Mutations in a nanobody directed at an amino-acid N-acetyltransferase

The target was the amino-acid N-acetyltransferase of Chitinimonas taiwanensis, or possibly one domain of it: MHIEPISDLRAAQQLLAAMDLPYADLATLPDLTLVGMHSAGELVAMAGIEGHAQIGLLRSLAVAPAYRQQGLASQLIAHLEQLARQQGRHTLYLLTTSAEAFFVRHGYQAIAREAAPPALRQTSQFSTLCPASARILSKPLT

The starting nanobody, numbered sequentially along the chain, was: QVQLQESGGGLVQAGGSLRLSCAASGSIFRSMYMGWYRQAPGKQREFVAISYGNFTFLAGSVKGRFTISRDNAKNTVYLQMNSLEPEDTAVYYCNVFNRRGDYWGQGTQVTVSA

Predicted structure:
């Protein structure tokens, strides 16, 4: 299944809404890259990077239920890590309430919230969209 | 398998414009990212811009001054550079990549005089 950038935010917002994930701020982000996978013309999996100079906030990872357990999330994350390196980013961060084990298997490490860069702490993801109990993980890109 | 040829570099006064072209040949098939990097003397190579189909993304330092575009029929990517500053002086490299490969051109010199 082919991974490509998403330029039509409507399909992305619909998938995120169906997965009960934040989508309202996507149109306001000046440095956003979304990638996705389609089956029969329908967006079935996606993930994104919210950019902050040389760091990125990994967000909006969603896989439609019928397509889970097929390694699509892992493929999306690997693709975004390569793309982030090519964009000149040296570290990815993320917040998660439920997927820490998955990201740890992909080389991410939990960090304290106060150890996150100030630019990220000011984002909608950190301040309003994700619960304060969300775990914060990071991975250096080499 | 992929060969890249840049053109359009040269000497220009500050405030001027240049348009770089990169023609890709060989096994260019399926959607690959095409873009531009630059390296000033004594500095690390830095990201400038990428494109994929209609998607484009530019580095913050050039946003609003540079534009990237693509002619898929010719497998050619363009970098339109406006409002050039002396800090834009560098060798500009064309880059094509996907998860299987990462290909680079030889570079074209852009020099912006005060």

All statements about structure and binding here came from prediction, and none from experiment.

The first design carried F55Y in CDR2 and scored below the starting sequence. The mutation added a hydroxyl to an aromatic ring, but neither molecule could be placed reliably on the target, so there were no contacts to explain the difference.

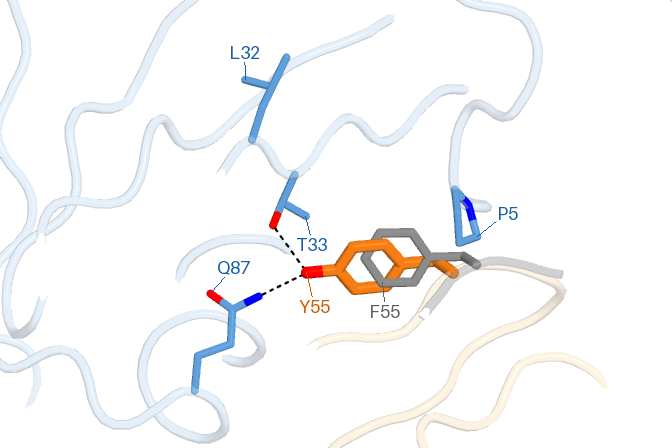
F55Y with target Pro5, Leu32, Thr33 and Gln87, showing the old side chain in gray, the new one in orange and the target's residues in blue. Only one of the repeated predictions is pictured each time, with dashes for its possible hydrogen bonds; the description keeps to bonds found in a majority of the models.

With F97R, in CDR3, computed binding also went down from the start. Exchanging an aromatic ring for a long, positively charged side chain left the nanobody without a dependable pose, and the cause of the decline was unclear.

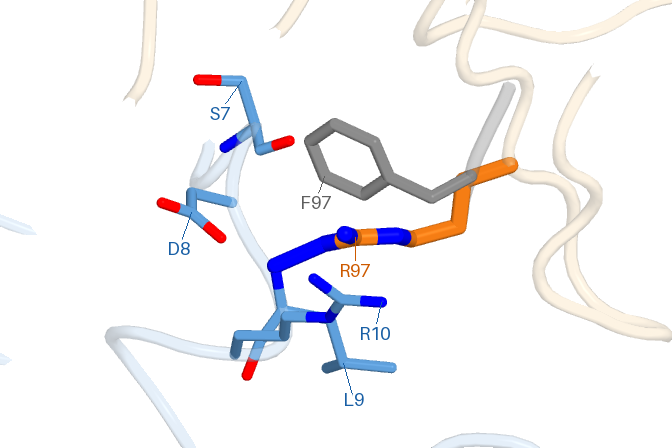
F97R with target Ser7, Asp8, Leu9 and Arg10, the old binder laid onto the new pose.

The CDR2 mutation F57N was predicted to bind far better than the starting sequence. The nanobody now took up a defined pose, in which Asn57 formed hydrogen bonds with target Asp31 and Gln87. An amide can both donate and accept hydrogen bonds, so it probably suited this polar patch better than a phenyl ring did. This design became the parent sequence, on which further mutations were made.

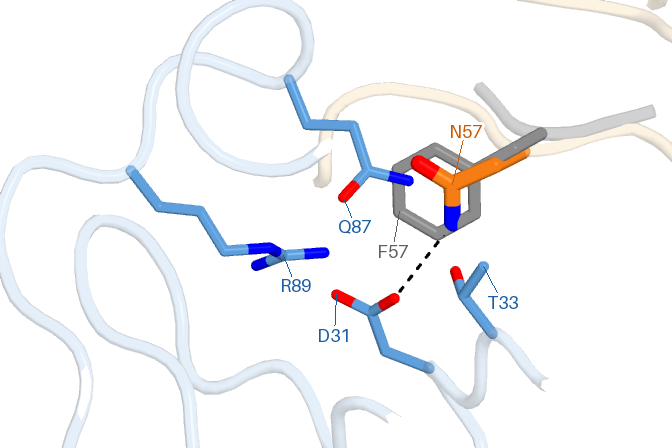
F57N with target Asp31, Thr33, Gln87 and Arg89.

Made again on this background, F55Y scored far below the parent sequence. Phe55 had rested against target Pro5 and Thr33, whereas the tyrosine variant had no reliable placement. The contacts did not reveal why an added hydroxyl cost so much, and the mutation was set aside.

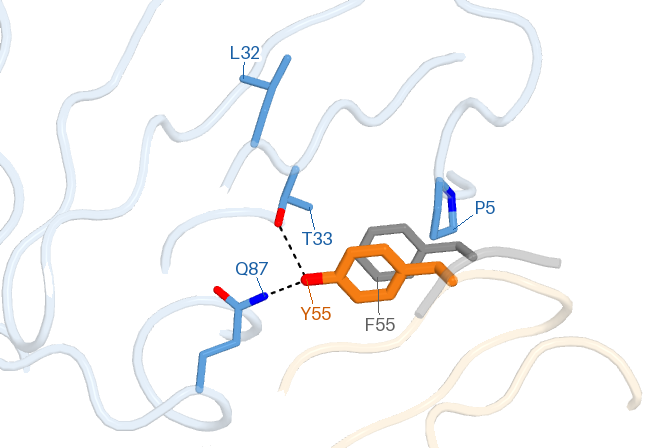
F55Y with target Pro5, Leu32, Thr33 and Gln87.

N98T, in CDR3, sent computed binding sharply down. Asn98 had used its backbone to form a hydrogen bond with target Gln82, and with threonine the pose became uncertain. Since threonine has the same backbone groups, the contact alone did not explain the loss. The asparagine side chain may instead have helped to maintain the shape of the loop.

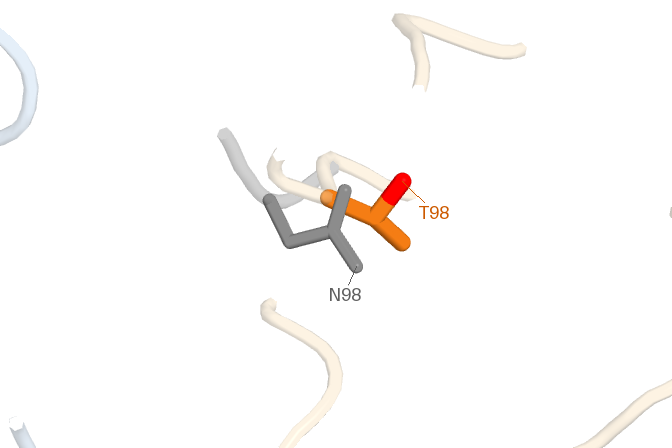
N98T laid onto the earlier design's pose, with no target residue near enough to be drawn.

A design with Y33S in CDR1 was predicted to bind far worse than the parent sequence. Tyr33 had packed against target Pro5, His79 and Leu83 and made a hydrogen bond to His79. Serine kept a hydroxyl but was presumably too small to cover that surface or reach the histidine, and no convincing complex emerged.

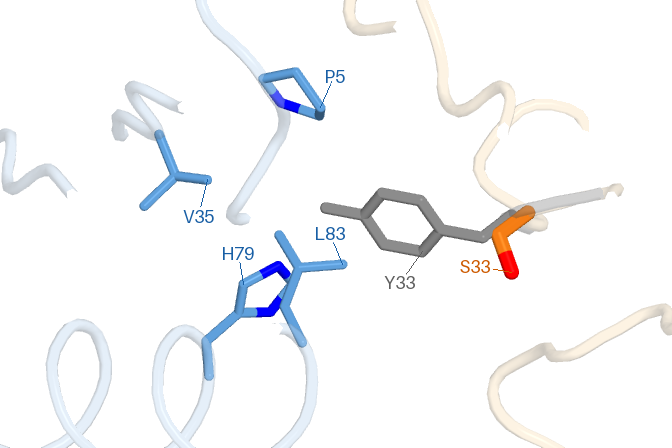
Y33S laid onto the earlier design's pose, with target Pro5, Val35, His79 and Leu83.

When N54D and F55Y were made together in CDR2, computed binding went up. Tyr55 retained the packing of Phe55 against target Pro5 and Thr33 and added hydrogen bonds to Thr33 and Gln87. Elsewhere, nanobody Phe97 gained a contact with target Gln82. Position 54 made no persistent contact as either asparagine or aspartate. Because F55Y alone had scored far below the same parent sequence, the tyrosine seemed to depend on Asp54, for reasons the contacts did not show. N54D was not tested alone, and the pair was carried forward into the new parent sequence.

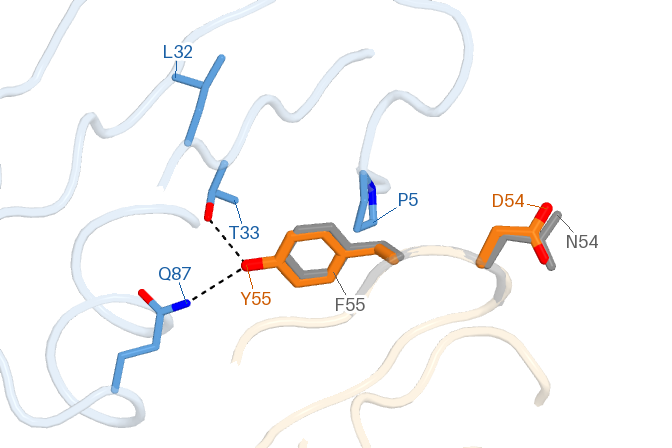
F55Y and N54D with target Pro5, Leu32, Thr33 and Gln87.

Combining N57D in CDR2 with D102N in CDR3 gave a design that scored far below this parent sequence. Asn57 had hydrogen-bonded to target Asp31 and Gln87, while Asp102 had only grazed target Gln86. The variant could not be positioned with confidence. A new negative charge beside target Asp31 was a plausible cause, although the share of each mutation could not be separated here.

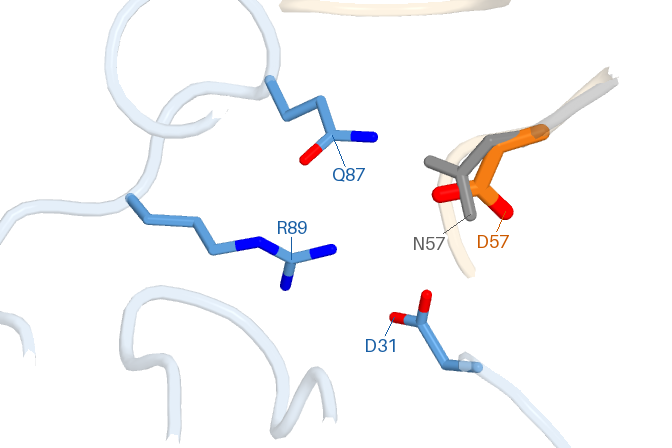
N57D laid onto the earlier design's pose, with target Asp31, Gln87 and Arg89.

Computed binding went down steeply with Y33E in CDR1 and N98S in CDR3. No trustworthy pose remained to preserve the contacts of Tyr33 with target Pro5, His79 and Leu83, or the backbone bond of Asn98 to target Gln82. Glutamate would bring a charge onto a largely nonpolar surface, and serine might alter the CDR3 loop, so either could have contributed.

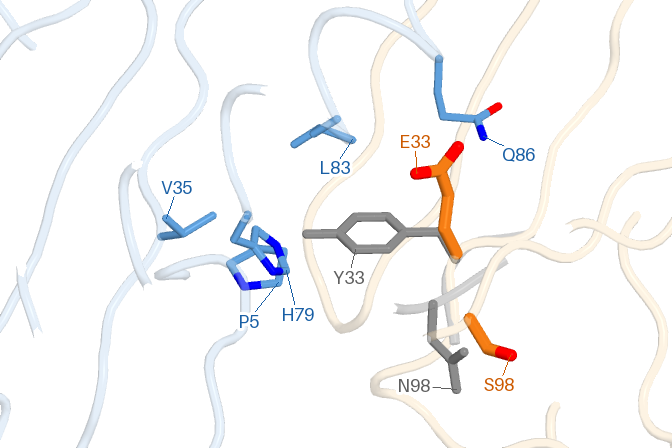
Y33E and N98S laid onto the earlier design's pose, with target Pro5, Val35, His79, Leu83 and Gln86.

The design bearing S31R in CDR1 scored above the parent sequence. Ser31 had scarcely reached target His2, whereas Arg31 packed against it. The longer side chain probably spanned a gap that serine could not, and the flat guanidinium group of arginine is well suited to lying against a histidine ring. S31R joined N54D, F55Y and F57N in the parent sequence.

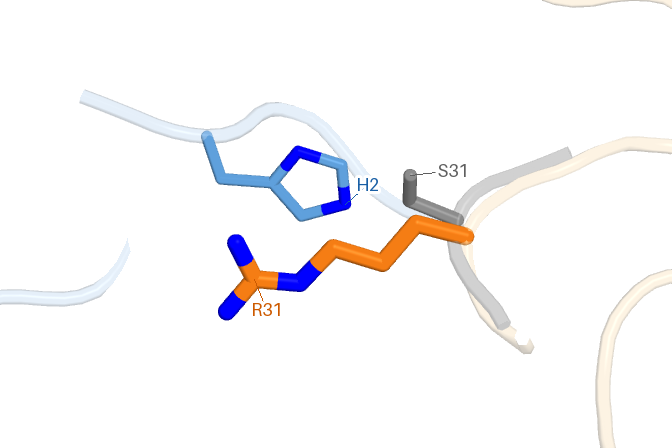
S31R with target His2.

With R31Q in CDR1 and Y52V in CDR2, the nanobody was predicted to bind much worse. Both original residues had engaged target His2, Arg31 through packing and Tyr52 through a hydrogen bond, and Tyr52 had also lain against target Glu4 and Pro5. The variant had no well-defined pose. Valine lacks the reach and hydroxyl of tyrosine, and glutamine is shorter than arginine, so the pair probably loosened the hold on the target's N-terminal segment.

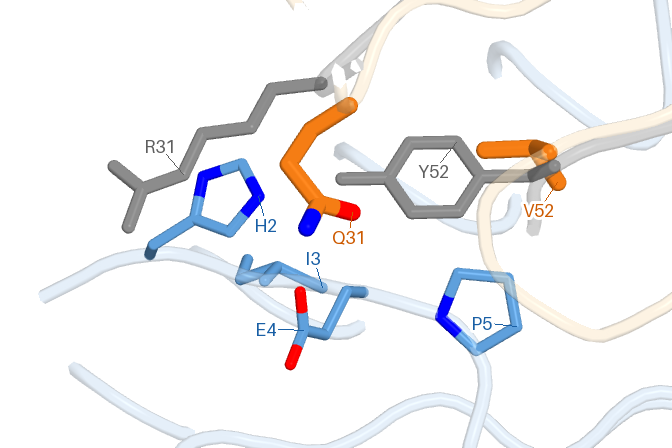
Y52V and R31Q laid onto the earlier design's pose, with target His2, Ile3, Glu4 and Pro5.

Y33I paired with N98D scored far below the parent sequence. The arrangement that had set Tyr33 against target Pro5, His79 and Leu83, and the Asn98 backbone against target Gln82, was no longer confidently predicted. Isoleucine is hydrophobic but offers neither a flat ring nor a hydroxyl, while aspartate keeps the shape of asparagine but adds a charge. The loss could not be assigned to either mutation alone.

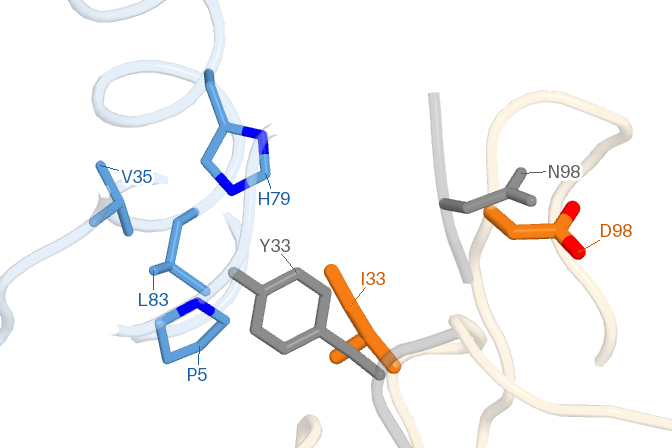
Y33I and N98D laid onto the earlier design's pose, with target Pro5, Val35, His79 and Leu83.

Y33F in CDR1 together with F97D in CDR3 took computed binding down by a large margin. In the parent sequence, Tyr33 had hydrogen-bonded to target His79 in addition to its packing, and Phe97 had by then come to rest on target Gln86. Phenylalanine kept the ring at position 33 but could not form that bond, and aspartate replaced a broad packing surface with a small charged group. Either change might have explained why the pose became unreliable.

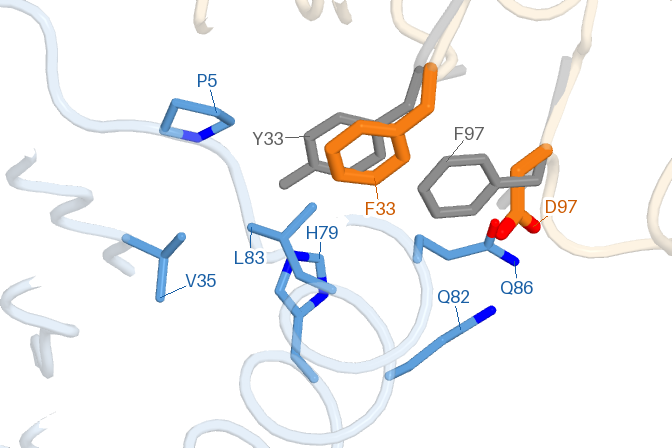
Y33F and F97D laid onto the earlier design's pose, with target Pro5, His79, Gln82, Leu83 and Gln86.

A design with the adjacent CDR3 mutations F97N and N98Y was predicted to bind far worse. Phe97 and Asn98 had met the target helix at Gln86 and Gln82, respectively, and after their replacement the nanobody's position was in doubt. The mutations in effect swapped the ring and the amide, which suggested that the order of these side chains in the loop mattered.

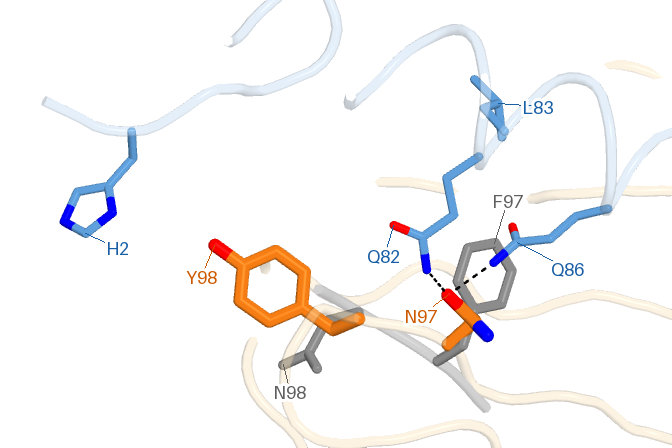
F97N and N98Y with target His2, Gln82, Leu83 and Gln86.

N57D on its own scored below the parent sequence. Asp57 kept the hydrogen bond to target Gln87, but the bond to target Asp31 gave way to a close approach of like charges. Framework Lys63 also lost its hydrogen bond to the backbone of target Pro30. As aspartate and asparagine are nearly the same size, repulsion and the loss of a hydrogen-bond donor were the likely causes, and Asn57 was retained.

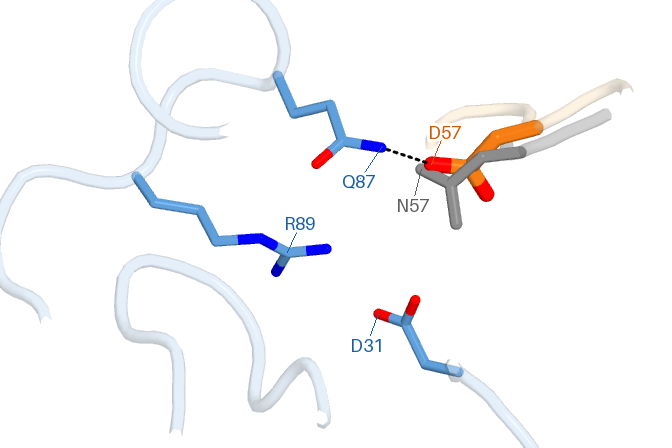
N57D with target Asp31, Gln87 and Arg89.

The best design overall carried S31R, N54D, F55Y and F57N. It had a confidently modelled interface and was predicted to bind far better than the starting nanobody. Its sequence was: QVQLQESGGGLVQAGGSLRLSCAASGSIFRRMYMGWYRQAPGKQREFVAISYGDYTNLAGSVKGRFTISRDNAKNTVYLQMNSLEPEDTAVYYCNVFNRRGDYWGQGTQVTVSA

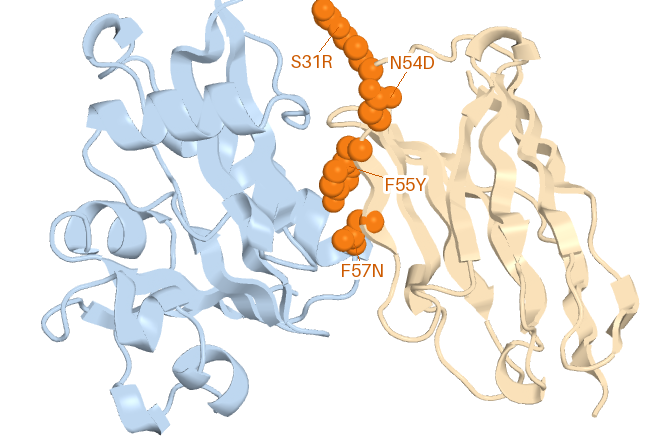
The whole final complex, with the target in pale blue, the binder in pale orange and the side chains that differ from the start as orange spheres.

Taken together, the predictions favored a binder that surrounded target Pro5 with aromatic rings able to make hydrogen bonds as well. Nanobody Tyr33 bonded to target His79 and covered Leu83, Tyr52 bonded to target His2, and Tyr55 bonded to target Thr33 and Gln87, although Tyr55 was favored only alongside Asp54. Position 57 was best served by a neutral amide facing target Asp31 and Gln87, and position 31 by a long side chain, arginine, that reached target His2. Along the target helix, the preferred CDR3 kept the Phe97 ring on Gln86 and the Asn98 backbone on Gln82. The framework contributed through Tyr37 at target Gln86, Phe47 at target Gln87 and Lys63 at target Pro30, though these positions were never varied.

The predictions disfavored a phenyl ring or a negative charge at binder position 57, serine at 33 and threonine at 98. Every design that replaced Tyr33, Tyr52, Phe97 or Asn98 scored below its parent sequence, so the computed results favored leaving them in place, with the reservation that much of this evidence came from paired mutations.